# Side chains at the interface of a minibinder and a repeat protein

The target is a tetratricopeptide repeat protein from an unclassified Prochlorococcus, or possibly one domain of it: AKVLLGDNKGAIADYSKAIAIDPQYFIAYTNRGYPKEQLGDYQGAIADYNKAIAINPQYDTAYTNRGNAKSDLKDYQGAIADFNKAIAINPQYANAYVGRGNVKGKSGDYQGAIADFSKAIEINPQYARAYNNRGAAKGMSGDMQGACADIRRALSLGAKIPPEIQRMCF

The starting binder has 73 residues: SDEIFEGARGRAIRRYFERAFDNGEEDEEYRALQDAAVRRKMVGLAEETDDPETRRLAEYVVRYLEERARARQ

Backbone model:
Amino acid sequence: AKVLLGDNKGAIADYSKAIAIDPQYFIAYTNRGYPKEQLGDYQGAIADYNKAIAINPQYDTAYTNRGNAKSDLKDYQGAIADFNKAIAINPQYANAYVGRGNVKGKSGDYQGAIADFSKAIEINPQYARAYNNRGAAKGMSGDMQGACADIRRALSLGAKIPPEIQRMCF
Amino acid sequence: SDEIFEGARGRAIRRYFERAFDNGEEDEEYRALQDAAVRRKMVGLAEETDDPETRRLAEYVVRYLEERARARQ
């Protein structure tokens, strides 16, 4: 069971078989792209997401996945554009706001990141990662009281917070 | 406050905050739904196809995805 969760090469092979059976099944392309990302093959992942988008241009998951891959390649402008498209397709897709916020955080736009994480929290108030990430953006922008409030909330929702961060905020 | 980032402890705090943005991976729940959709498609294809090789491959993908779903538990 643990091998299957970490078996990215096996997942690629199995989704390749699914694609061979039905080359128009766009979900299988996005499902193949993700394990490629996990192996560091970001260009191969993007090619799969491009195919999924070509088959179904309204598939919000493909845009968020492509945005994440572009962010890992440090194409932050391209990543933002993809997250914007995912949000336009589904404005209630909390993961897309977290993805866009993460890119903004990586590029130093902490206020933009805070706004996006806040939207994700509005959509899903139990989204521990969104609280943790908003806390990080607040901390990096100099708002440690706000950071700690968000970190305490993330902890209460089950986030794993290192002891030194807990000591800072408790 | 801003001084919290100074020294060895401060560098560790800054690294933790910066790394928070690195792990914007998909929600595992949403990925499980995608796997279920693929599984359902492959089950239908295995039932509809007359080609034994296509049936075998579709059933193989189904078993893999079922094992992956079980591992999440």

The site spans several target helices. Binder helix 1 lies against target A136, M140 and I165, helices 2 and 3 meet the region around target Y15 and I21, and a loop joins helices 1 and 2.

Every structure and binding effect here is computed, not measured. Each trial edits the reference, meaning the best binder so far. Residues belong to the binder unless labelled as the target's.

## Along the three helices

Q: F5 grazes target G139, M140 and M144, while A20's backbone hydrogen-bonds to target N133. What does F5->L + A20->L do?

A: Predicted binding is essentially unchanged. L20 adds contact with target N132 and A136, but F17 and F21 each lose some packing, which may cancel the benefit.

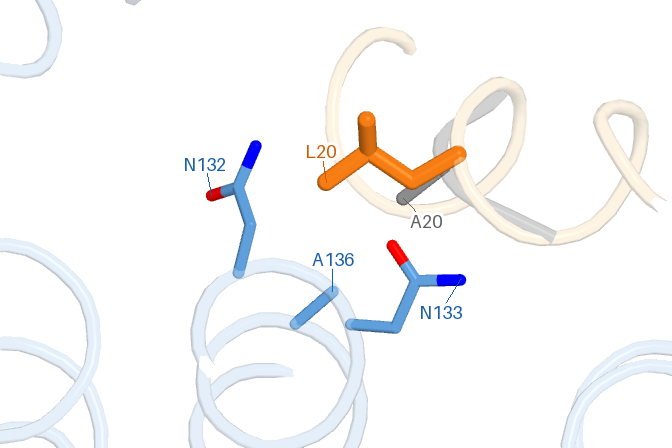
A20->L beside target N132, N133 and A136, with the old side chain gray, the new one orange and target residues blue. In every panel, a dashed line is a polar contact in that particular model; only those that persist from model to model count as bonds in the text.

Q: E26 brushes target N95, L45 rests on target I21, and Y64 lies against target D14. How does E26->D + L45->V + Y64->S fare?

A: It comes out ahead in the prediction and becomes the reference. D26 hydrogen-bonds to target Y34, and V45 still meets target I21. Target D14 gains a hydrogen bond from S64 and a salt bridge from R68. Polar partners plausibly suit that carboxylate better than a ring, though no edit is isolated.

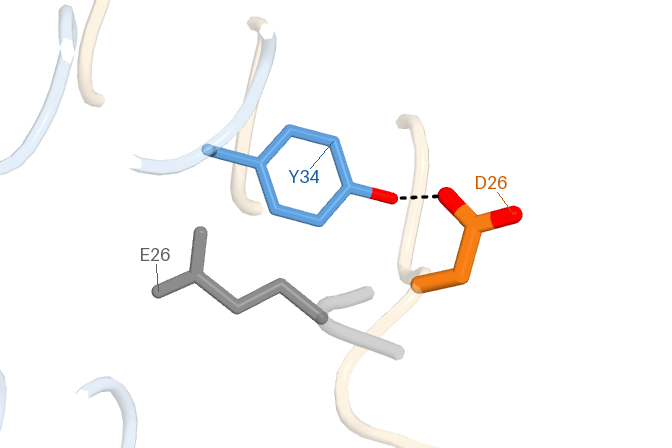
E26->D beside target Y34, with the old binder laid onto the new pose.

Q: V38 sits against target Y15 and Y25, and K41 forms a salt bridge with target D22. What about V38->S + K41->L?

A: Predicted binding is reduced. S38 hydrogen-bonds to target Y25 and L41 touches it, but the salt bridge disappears. Losing either the charge pair or valine's nonpolar surface could be responsible.

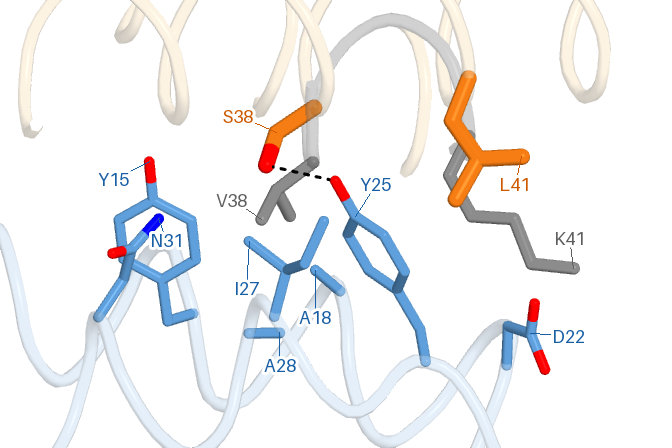
V38->S + K41->L near target Y15, D22 and Y25.

Q: Y16 hydrogen-bonds to target N132 and contacts target P162 and I165. A20's backbone bonds to target N133, and R72 skims target D7. What follows from Y16->H + A20->Y + R72->K?

A: The variant underperforms in silico. Y20 adds packing, K72 has no stable contact, and H16 keeps its nonpolar neighbours without the hydrogen bond. Histidine may be too short to reach target N132, although the other edits could contribute.

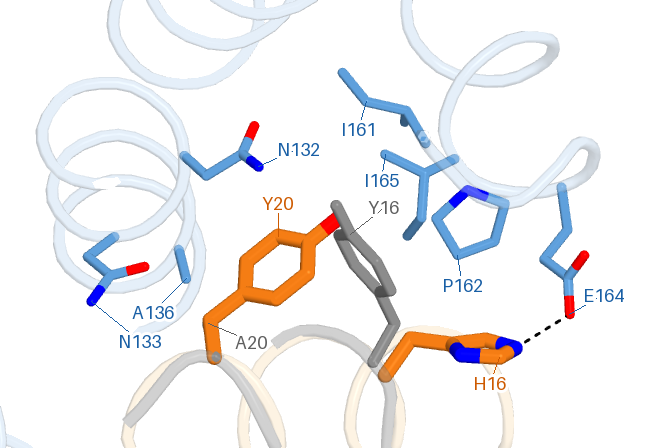
Y16->H + A20->Y among target N132, A136, P162 and I165.

Q: F5 lightly touches target G139 and M140, and L57 leans on target I21. Does F5->L + L57->A matter?

A: The prediction hardly moves. A57 still reaches target I21 and L5 remains peripheral, suggesting that neither position needs its original bulk.

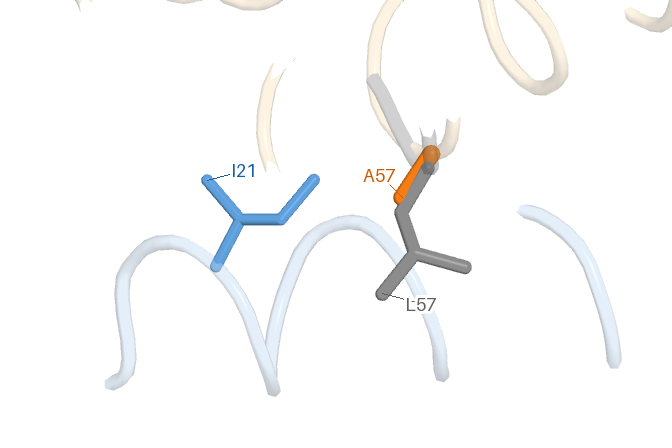
L57->A next to target I21.

Q: G24's backbone hydrogen-bonds to target R129, and V45 contacts target I21. What happens with G24->P + V45->L?

A: The predicted effect is neutral. P24 trades the hydrogen bond for packing against target R129, perhaps an even exchange, while L45 only grazes target I21 and D22.

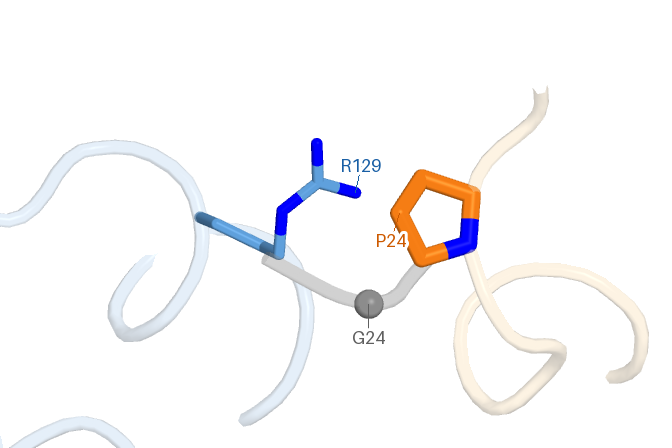
G24->P beside target R129, with the old binder overlaid on the new pose.

## Helix 2 and the target's tyrosines

Q: V38 nestles against target Y15 and Y25. What does V38->W do alone?

A: It is predicted to bind far more weakly. W38 additionally reaches target A18 and A28, but Q34 loses its hydrogen bonds to target N31 and Y59. The large ring probably disturbs how helix 2 sits, so extra contact need not mean better fit.

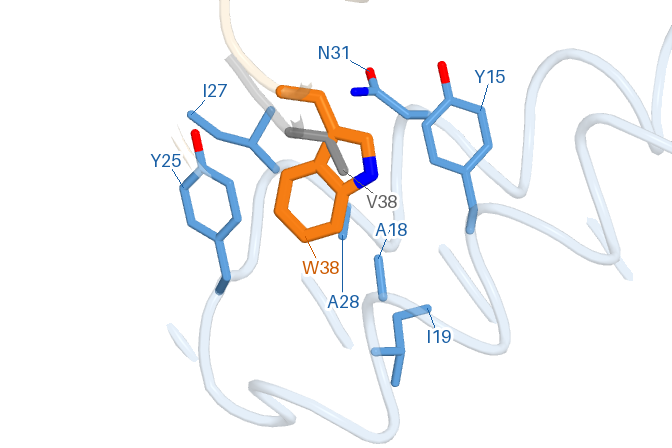
V38->W among target Y15, A18, Y25 and A28.

Q: With V38 against those same tyrosines and L57 on target I21, how does V38->A + L57->K compare?

A: It comes out behind in the prediction. K57 still touches target I21, but A38 loses target Y25, and hydrogen bonds from Q34 and A37 vanish. Alanine may underfill a space that tryptophan overfills, though lysine's share is unknown.

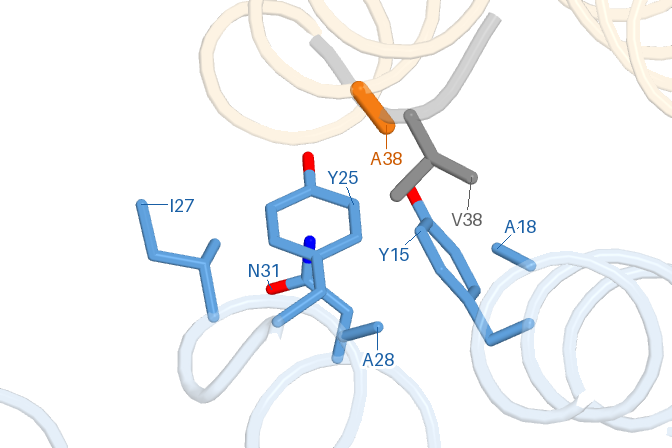
V38->A near target Y15, Y25 and N31.

## Helix 1, the loop and their neighbours

Q: I13 lies against target I165 and M168. What is the effect of I13->V?

A: Predicted binding stays about level. V13 keeps the same partners, so isoleucine's extra carbon appears dispensable.

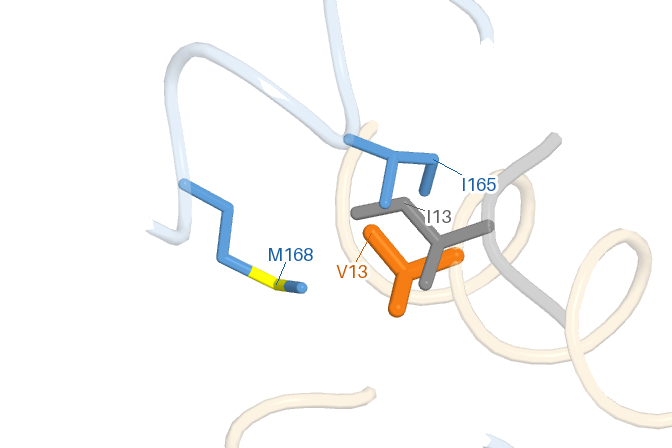
I13->V beside target I165 and M168.

Q: In the loop, E25 makes only glancing contact with target Y34, Y127 and R129. What does E25->Y bring?

A: Predicted binding is improved, making this the reference. Binder Y25 hydrogen-bonds to target N68 and settles against target N95, V98 and G99. The loop backbone gains hydrogen bonds to target N102, N95 and Y127, while D26 loses its bond to target Y34. Filling this patch seems to anchor the loop.

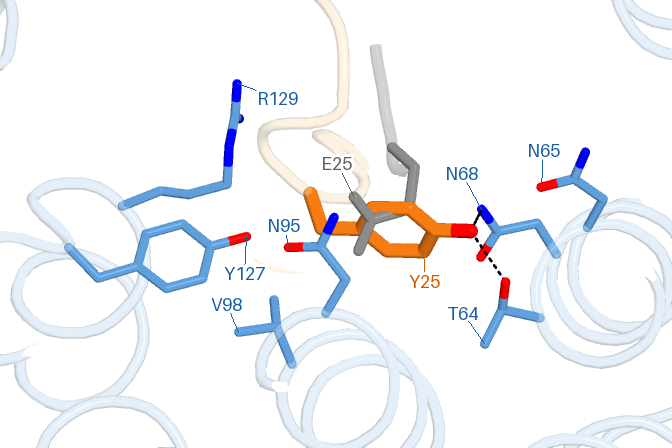
E25->Y among target N68, N95, V98 and R129.

Q: Y16 links target N132 with the nonpolar target residues P162 and I165. How does Y16->L fare?

A: The predicted effect is negative. L16 touches target E164 and I165, losing target P162 and the bond to target N132. As with histidine, the likely shortfall is tyrosine's reach and hydroxyl.

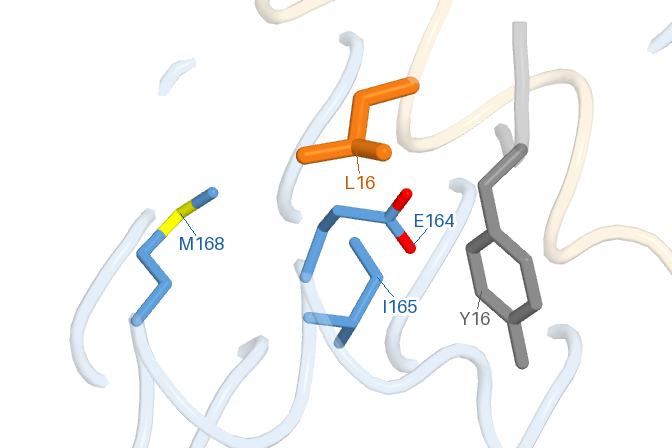
Y16->L near target E164, I165 and M168, with the old binder superimposed on the new pose.

Q: Binder Y25 contacts target N68, N95, V98 and G99, while L57 meets target K17 and I21. What about Y25->I + L57->I?

A: It roughly ties in silico, so the reference stays. I57 keeps the same partners. I25 gives up target N68 but still covers target N95 and V98, and its backbone bonds to target R129. Packing may therefore matter more here than the hydroxyl.

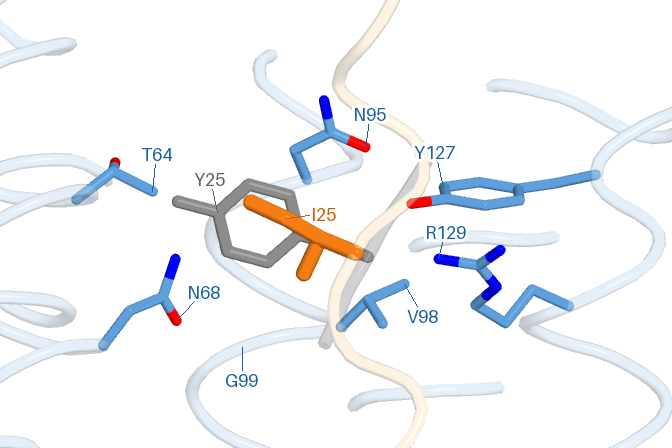
Y25->I among target N68, N95, V98 and R129.

Q: F21 is surrounded by target N102, G105, K106, F117, A136 and A137. What does F21->M change?

A: Predicted binding is about the same. M21 retains only target N102, G105 and F117, but flexible, nonpolar methionine may fill enough of the pocket.

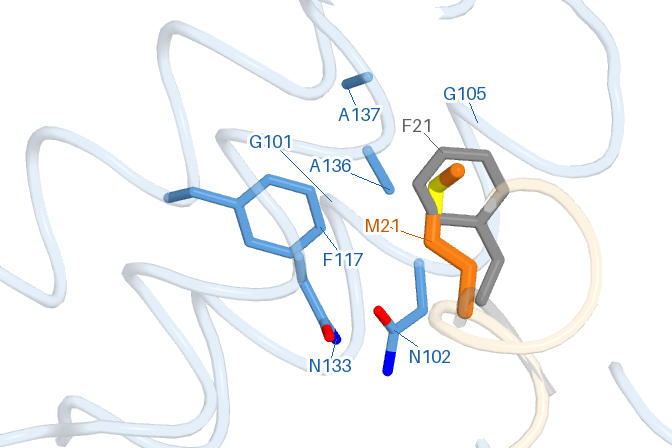
F21->M near target N102, G105 and F117.

Q: N23 hydrogen-bonds to target R129 through its backbone. Does N23->L make a difference?

A: No real change is predicted. L23 makes the same bond, which presumably needs no particular side chain.

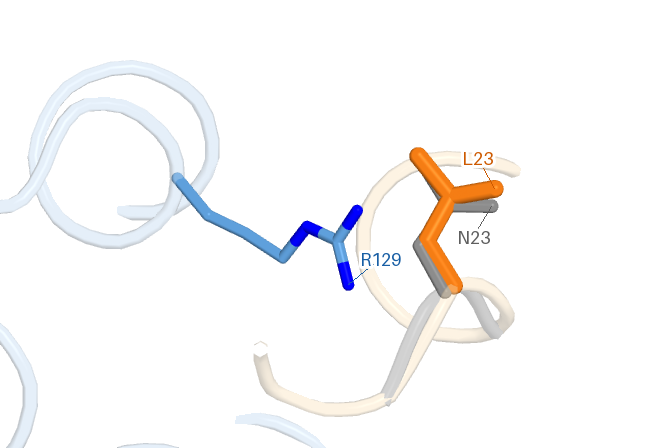
N23->L beside target R129.

Q: E18 rests on target M140, F21 fills the pocket at target F117, and V38 meets target Y15 and Y25. What comes of E18->M + F21->Y + V38->Y?

A: Predicted binding is sharply reduced. The binder cannot be placed reliably, so contacts offer no explanation. Crowding at position 38 would fit the tryptophan result, but the other edits could also be costly.

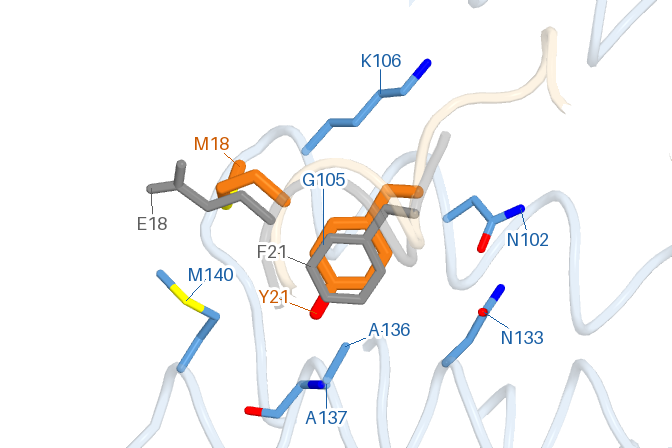
E18->M + F21->Y with target N102, K106, A136 and M140.

Q: Binder Y25 spans target N68, N95, V98 and G99, and D35 hydrogen-bonds to target Y15 and N31. How does Y25->P + D35->L perform?

A: It outperforms the reference in silico and replaces it. P25 keeps target N95 and V98, L35 only brushes target Y15 and N31, and R68 gains a hydrogen bond to the backbone of target D7. The contacts do not readily explain the gain. Proline may stiffen the loop, or leucine may avoid the cost of partly burying a charge.

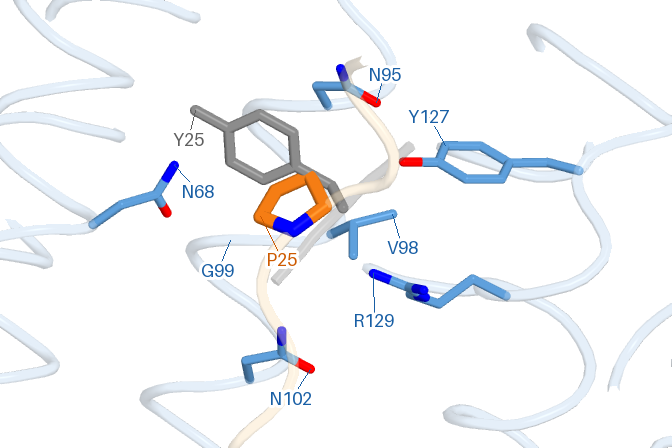
Y25->P among target N95, V98, Y127 and R129.

## The whole interface

The best design carries E25->P + E26->D + D35->L + L45->V + Y64->S and is predicted to bind far more tightly than the start: SDEIFEGARGRAIRRYFERAFDNGPDDEEYRALQLAAVRRKMVGVAEETDDPETRRLAEYVVRSLEERARARQ

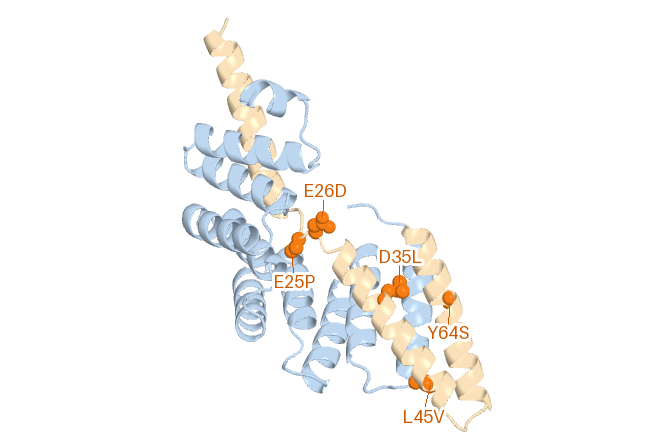
The final complex, with the target pale blue, the binder pale orange and side chains that differ from the start as orange spheres.

On helix 1, the predictions favor tyrosine at 16, reaching target N132, among nonpolar residues at 13, 17 and 21. Valine is tolerated at 13 and methionine at 21, while F17 is never varied. In the loop, they favor an uncharged residue at 25 that covers target N95 and V98, flanked by backbone hydrogen bonds.

On helices 2 and 3, the favored arrangement has valine at 38 against target Y15 and Y25, K41 paired with target D22, and S64 and R68 facing target D14. Support for K41 and S64, as for D26, L35 and V45, comes only from combined edits. The changes to avoid are histidine or leucine at 16, probably alanine or serine at 38, and above all a bulky aromatic ring at 38.